User: How can a small helical protein cover a patch of oily side chains bordered by acidic ones? The target is a DUF6471 domain-containing protein from Gammaproteobacteria.

Target sequence: MNPDQNIKNRHSLSPYKLAITRYIRSSLALKGMKYEDLSMALDKKGICMTPENLRSKTHKGMFSADLFAVIVDVLELEDTALQEILKQVKNV

Starting minibinder: STLDEIREKVVRPFGEEAEKIVKEAIKNGASKEELELLRHFLKVVRNIVSEIIDAIEDEELRKRLKEKYGKKYNDLIRMVEEAINN

This is the structural model for those sequences.
């Protein structure tokens, strides 16, 4: 494991960023969606983002708030997102 | 715009959800440790919601939502802080 990558990952995995990362990953898995599917759904909403860029941002927890909002909308999770993220934060 | 509609569509349920979380925590007698975590969480959510609203292109909508949700999260944070201190 690359030490520089370890330091970067620890920085990007603060409790809230880690919770958001886990939430998005688990939500995609639950819905049977790959990043390619998410990329296509975002494109329909007018957001052009490659699957690789989405994968990288999700892994690092580096979403802009605006992008996060659109992802939540695409996944139809806006009614439960905060509750589930708080649950993840409590388990860290 | 389409994005403005999405931005508004997301921040409303976030606000309702945050309010429910705070009221239930206080009602159920959450510990000081749990309330401190919730206080921190609300500050994070307030920042996220503020950034979403700042992206809204329609100036009148942006100003109205900024005032509404700024007040909402500040009030929720105050409620939690009061619960921690009493």
């Amino acid at each position: 494991m690359n030490p520089d990558q370890n330091i970067k990952n620890r920085h990007s995995l603060s409790p809230y960023k880690l919770a958001i990362t886990r939430y998005i990953r688990s939500s995609l898995a639950l819905k049977g969606m790959k990043y390619e599917d998410l990329s296509m759904a975002l494109d329909k909403k007018g957001i052009c983002m490659t699957p690789e860029n989405l994968r990288s941002k999700t892994h690092k927890g580096m979403f802009s708030a605006d992008l996060f909002a659109v992802i939540v909308d695409v996944l139809e999770l806006e009614d439960t997102a905060l509750q589930e993220i708080l649950k993840q934060v409590k388990n860290v | 715009s389409t994005l403005d509609e999405i931005r508004e569509k997301v921040v409303r349920p976030f606000g309702e959800e945050a309010e429910k979380i705070v009221k239930e925590a206080i009602k159920n007698g959450a510990s000081k440790e749990e309330l401190e975590l919730l206080r921190h969480f609300l500050k994070v959510v307030r920042n996220i919601v503020s950034e979403i609203i700042d992206a809204i292109e329609d100036e009148e909508l942006r100003k109205r939502l900024k005032e509404k949700y700024g007040k909402k999260y500040n009030d929720l944070i105050r409620m939690v802080e009061e619960a921690i201190n009493n």

Reply: It has to bury the nonpolar surface while leaving the charges paired or in water. The starting binder approaches with its first two helices. All structures and binding effects here come from evaluating modelled interfaces, not from measurement.

User: What happens with His40 to Phe and Glu51 to Phe, both in binder helix 2?

Reply: Predicted affinity decreases sharply. His40 originally rests against target Tyr16, and Glu51 against target Ala65. The candidate has no reliable placement, so its new contacts are unknown.

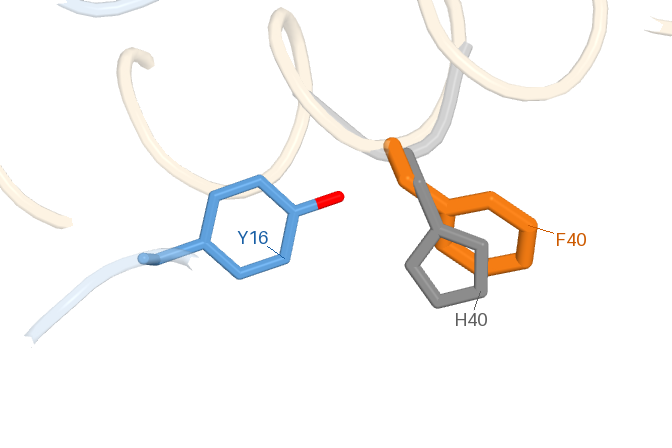
His40 to Phe is overlaid on the parent's pose near target Tyr16, with the old side chain gray, the new one orange and target residues blue. These views use one predicted model apiece and draw its polar contacts as dashes; some don't hold up in repeat predictions, and the text doesn't count them.

User: And Glu51 to Phe with Arg7 to His, in helix 1?

Reply: Again, predicted affinity decreases greatly, with no dependable pose. Histidine, shorter and mostly neutral, is a poor substitute in Arg7's salt bridge to target Asp66. Phe51 is also suspect, appearing in both candidates, but never alone.

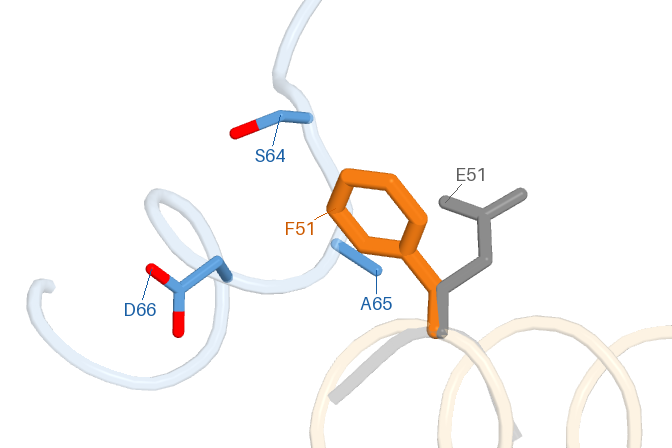
Glu51 to Phe is overlaid on the parent's pose beside target Ser64, Ala65 and Asp66.

User: What about Arg7 to Gln and Phe41 to Ser?

Reply: There is a large decrease in predicted affinity, and the binding position becomes uncertain. Phe41 covers target Tyr16, Leu82, Ile85 and Leu86, which little serine probably leaves exposed. Glutamine also removes the charge facing target Asp66.

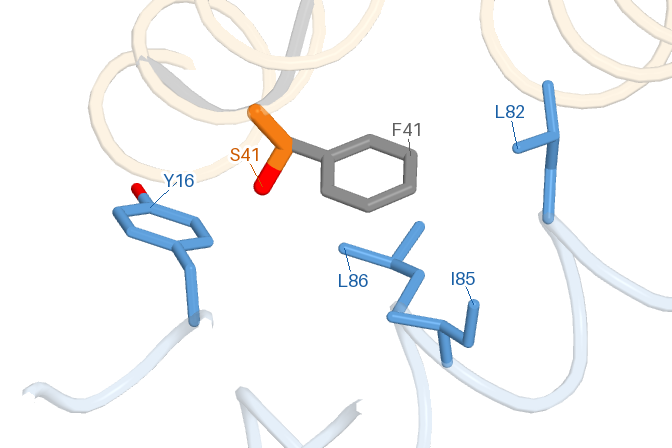
Phe41 to Ser is overlaid on the parent's pose among target Tyr16, Leu82, Ile85 and Leu86.

User: How do Val10 to Trp and Phe14 to Met fare in helix 1?

Reply: Predicted affinity decreases steeply. Val10 sits on target Ala69, while Phe14 nestles among target Phe68, Val72, Ala81 and Leu82. No trustworthy pose emerges; tryptophan may be too bulky, or flexible methionine may fill the ring's space poorly.

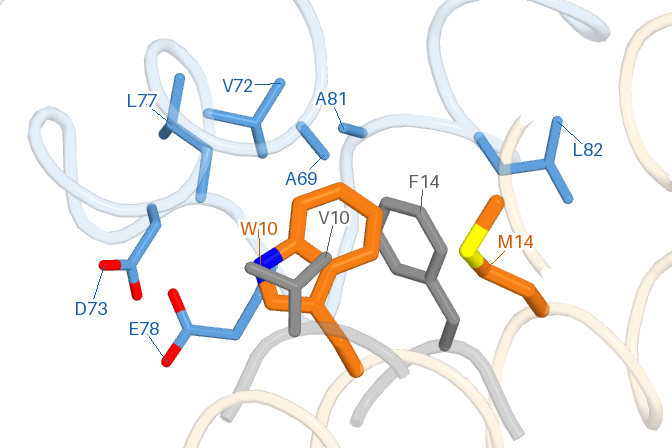
Val10 to Trp and Phe14 to Met appear with target Ala69, Val72, Ala81 and Leu82.

User: What do His40 to Asp and Val44 to Phe do?

Reply: They increase predicted affinity, and this candidate becomes the parent sequence. Val44 touches only target Tyr16, whereas Phe44 also reaches target Leu13 and Ile20, plausibly burying more oily surface. Asp40 replaces histidine's packing against that tyrosine with a backbone hydrogen bond. Either mutation could contribute.

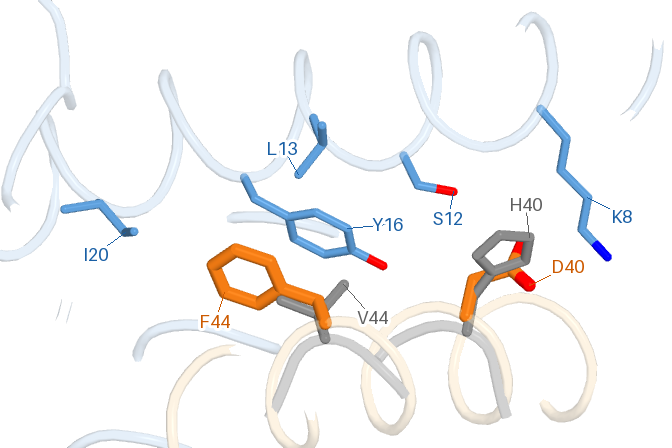
Val44 to Phe and His40 to Asp are shown near target Leu13, Tyr16 and Ile20.

User: What about Lys9 to Ser and Pro13 to Tyr, in helix 1?

Reply: Predicted affinity decreases greatly, and the candidate cannot be placed reliably. Serine cannot keep Lys9's salt bridges to target Asp73 and Glu78. Tyrosine might also crowd the target loop where Pro13 meets Glu78.

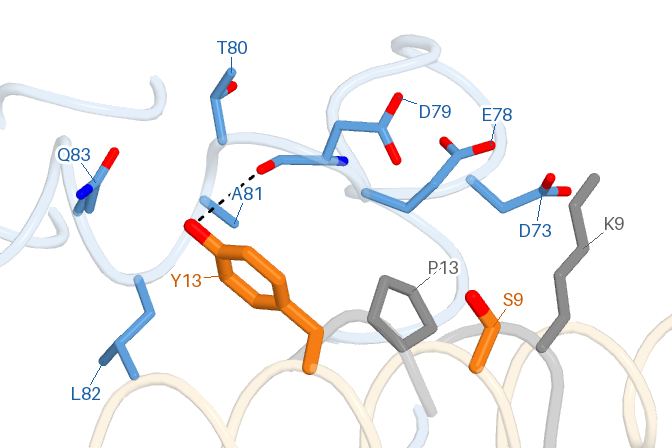
Pro13 to Tyr and Lys9 to Ser are drawn with target Asp73, Glu78 and Asp79.

User: And Arg7 to Tyr with Ile52 to Leu?

Reply: The decrease in predicted affinity is large. Leu52 keeps isoleucine's contacts with target Ala65 and Ala69, but Tyr7 loses the salt bridge to target Asp66 and finds no lasting partner. That suggests the arginine matters, consistent with its other replacements, though none is isolated.

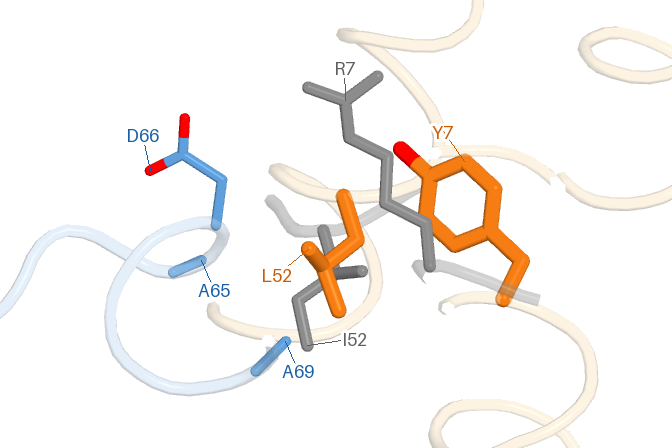
Ile52 to Leu and Arg7 to Tyr appear beside target Ala65, Asp66 and Ala69.

User: How about Val10 to Leu and Phe44 to Gln?

Reply: Predicted affinity decreases heavily, without a credible pose. Polar glutamine seems ill suited to Phe44's place against target Leu13, Tyr16 and Ile20. Leucine, like tryptophan earlier, may need more room than valine has over target Ala69.

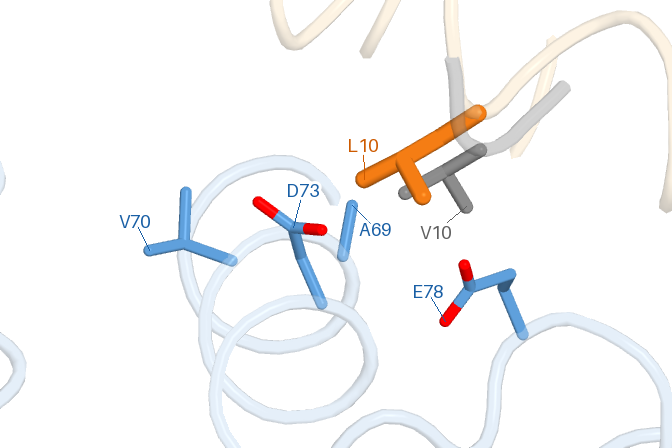
Val10 to Leu is shown with target Ala69, Val70, Asp73 and Glu78.

User: What of Leu3 to Tyr in helix 1 and Leu38 to Ile in helix 2?

Reply: Predicted affinity is essentially unchanged, so the parent sequence stays. Leu3 only grazes the target; Tyr3 leans on target Ile47 and hydrogen-bonds to the backbone of Lys45 and Gly46. Binder residue 38 skims target Leu86 either way. Binder Glu34 gains a salt bridge to target Lys90, while binder Ile6 loses target Lys45, so gains and losses may cancel.

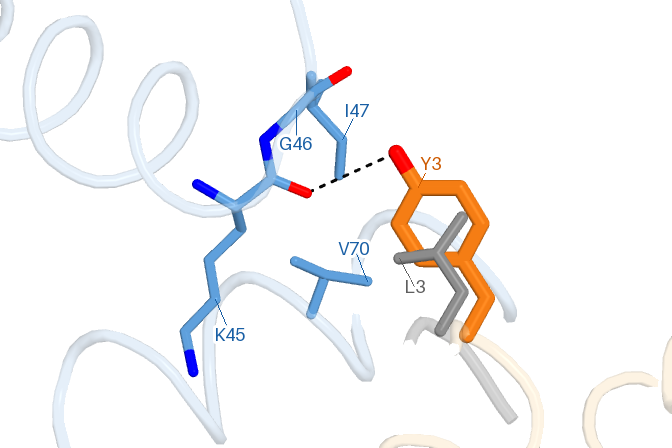
Leu3 to Tyr is drawn near target Lys45, Gly46, Ile47 and Val70.

User: And Leu3 to Phe with Pro13 to Asn?

Reply: Predicted affinity holds about level, and neither is kept. Phe3 settles against target Lys45 and Ile47 more fully than leucine, while Asn13 touches target Glu78 as proline does. Extra contact at the binder's tip seems worth little.

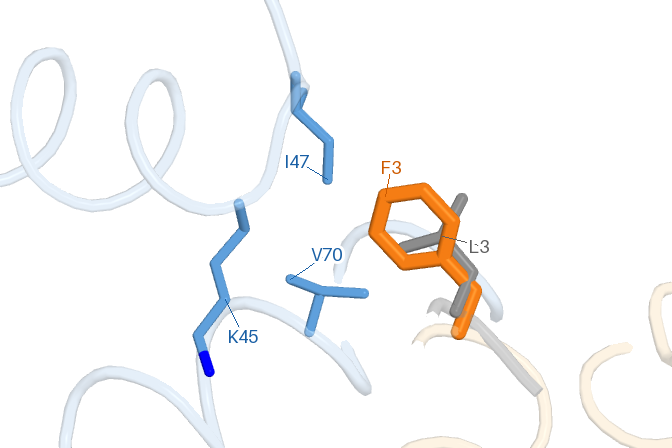
Leu3 to Phe appears beside target Lys45, Ile47 and Val70.

User: What follows from Glu17 to Ser in helix 1 and Ala55 to Lys in helix 2?

Reply: Predicted affinity increases, and both enter the parent sequence. Glu17 lies along target Asp79, Thr80 and Leu82, hydrogen-bonding to the backbone of Leu82 and Gln83. Ser17 bonds to the Asp79 backbone instead and still touches Leu82. Lys55 lies against target Asp66, which alanine hardly reaches, although binder Ile48 loses target Ala65. Both mutations make the binder less negative beside target acids, a possible explanation.

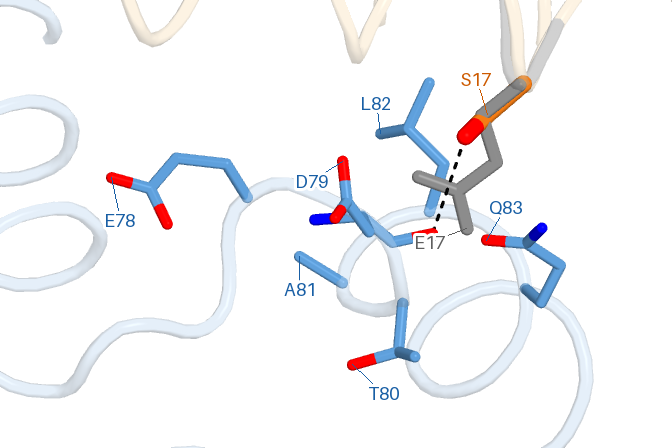
Glu17 to Ser is shown with target Asp79, Thr80, Leu82 and Gln83.

User: What about Pro13 to Ala and Lys20 to Leu, both in helix 1?

Reply: This pair increases predicted affinity and is carried forward. Ala13 keeps proline's contact with target Glu78, and Leu20 brushes target Gln83, where lysine has no stable contact. Binder Lys9 now also packs against target Glu78, and binder Ile48 regains target Ala65. Alanine restores a backbone NH and may let the helix seat better, but the mutations' effects cannot be separated.

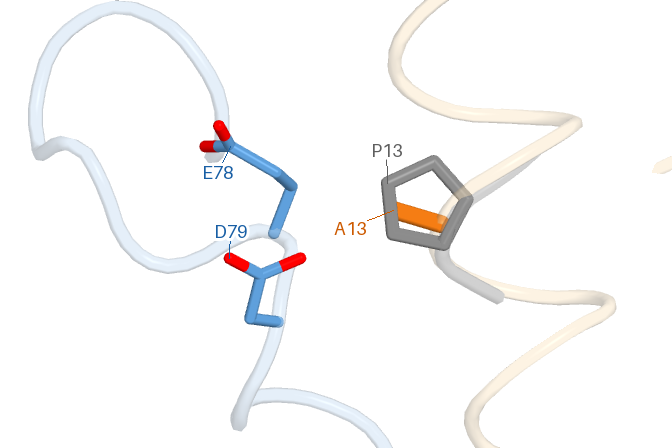
Pro13 to Ala is drawn next to target Glu78 and Asp79.

User: Suppose we take Ala13 to Pro and Ser17 to Glu?

Reply: Predicted affinity decreases sharply. Pro13 adds contact with target Asp79, and Glu17 hydrogen-bonds along the target backbone from Thr80 to Gln83. However, binder Lys9 loses its packing and salt bridge with target Glu78, and binder Leu37 loses target Val89. Those losses, or returning a negative charge to the acidic loop, may outweigh the new bonds.

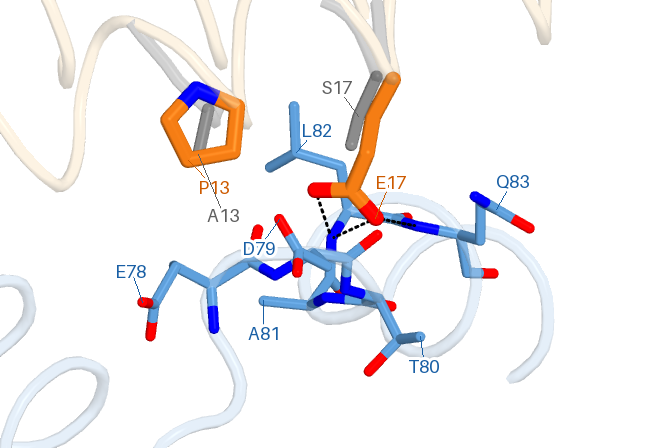
Ser17 to Glu and Ala13 to Pro appear along target residues Glu78 to Gln83.

User: And Asp40 to His with Val45 to Ile?

Reply: Predicted affinity barely moves, so the parent sequence stands. His40 retains the backbone hydrogen bond to target Tyr16, and Ile45 meets target Leu82 as valine does. Binder Leu3 gains target Ile47, while binder Leu37 loses target Val89. Aspartate therefore seems dispensable at position 40.

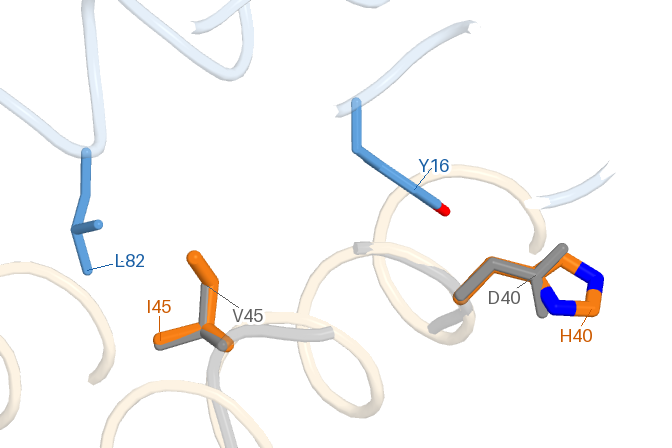
Val45 to Ile and Asp40 to His are shown with target Tyr16 and Leu82.

User: How do Phe44 to Val and Ile48 to Met compare?

Reply: There is no clear change in predicted affinity, and neither is adopted. Val44 keeps target Tyr16 but gives up Ile20, while Met48 extends beyond target Ala65 to Phe68. Binder Phe14 loses target Ala81, and binder Asp40 loses its hydrogen bond. Methionine's reach may offset the missing ring.

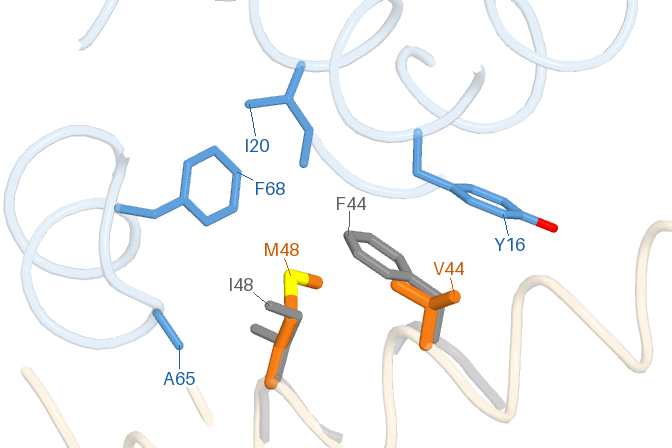
Phe44 to Val and Ile48 to Met are drawn with target Tyr16, Ile20, Ala65 and Phe68.

User: What about Phe14 to Pro and Phe44 to Tyr?

Reply: Predicted affinity decreases drastically, and no convincing pose remains. Proline removes the ring lodged among target Phe68, Val72, Ala81 and Leu82, and could distort helix 1. Tyr44 may bring an unwelcome hydroxyl toward target Tyr16 and Ile20, though proline alone might explain the result.

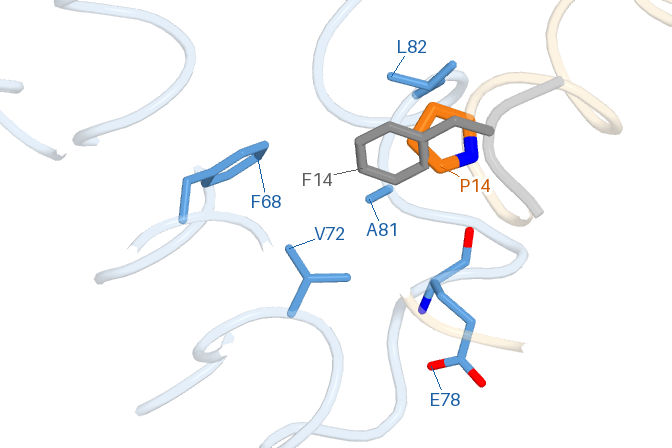
Phe14 to Pro is overlaid on the parent's pose among target Phe68, Val72, Ala81 and Leu82.

User: Which design is best overall, and what does this target want?

Reply: The best carries Pro13 to Ala, Glu17 to Ser, Lys20 to Leu, His40 to Asp, Val44 to Phe and Ala55 to Lys. Its predicted affinity is far above the start's, with a confidently modelled interface.

Final sequence: STLDEIREKVVRAFGESAELIVKEAIKNGASKEELELLRDFLKFVRNIVSEIIDKIEDEELRKRLKEKYGKKYNDLIRMVEEAINN

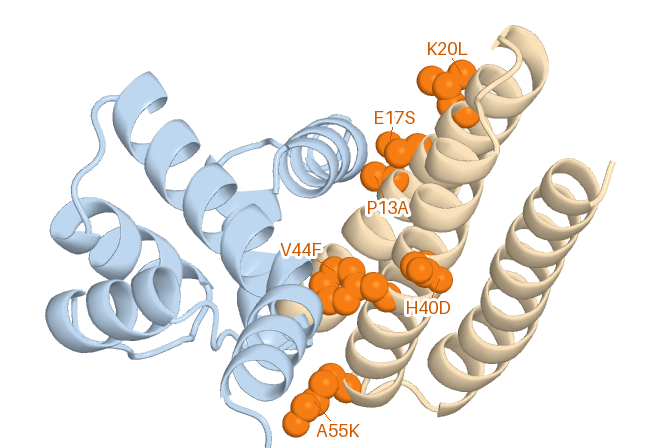
The final complex shows the target in pale blue, the binder in pale orange and the side chains that differ from the start as orange spheres.

The predictions favor a nonpolar center: binder Phe14 and Phe41 around target Leu82, compact Val10 over target Ala69, and a hydrophobic residue at binder position 44 against target Tyr16. At the acidic border, they favor binder Arg7 and Lys55 by target Asp66, binder Lys9 by target Asp73 and Glu78, and small Ala13 and Ser17 along the loop. Binder positions 3, 38 and 45 appear to tolerate the substitutions tried.

Since all mutations come in pairs, the cautions are inferences. In the binder, the predictions argue against removing the charges at 7 and 9, replacing the rings at 14 and 41, enlarging 10, placing polar groups at 44 or phenylalanine at 51, and restoring Pro13 together with Glu17.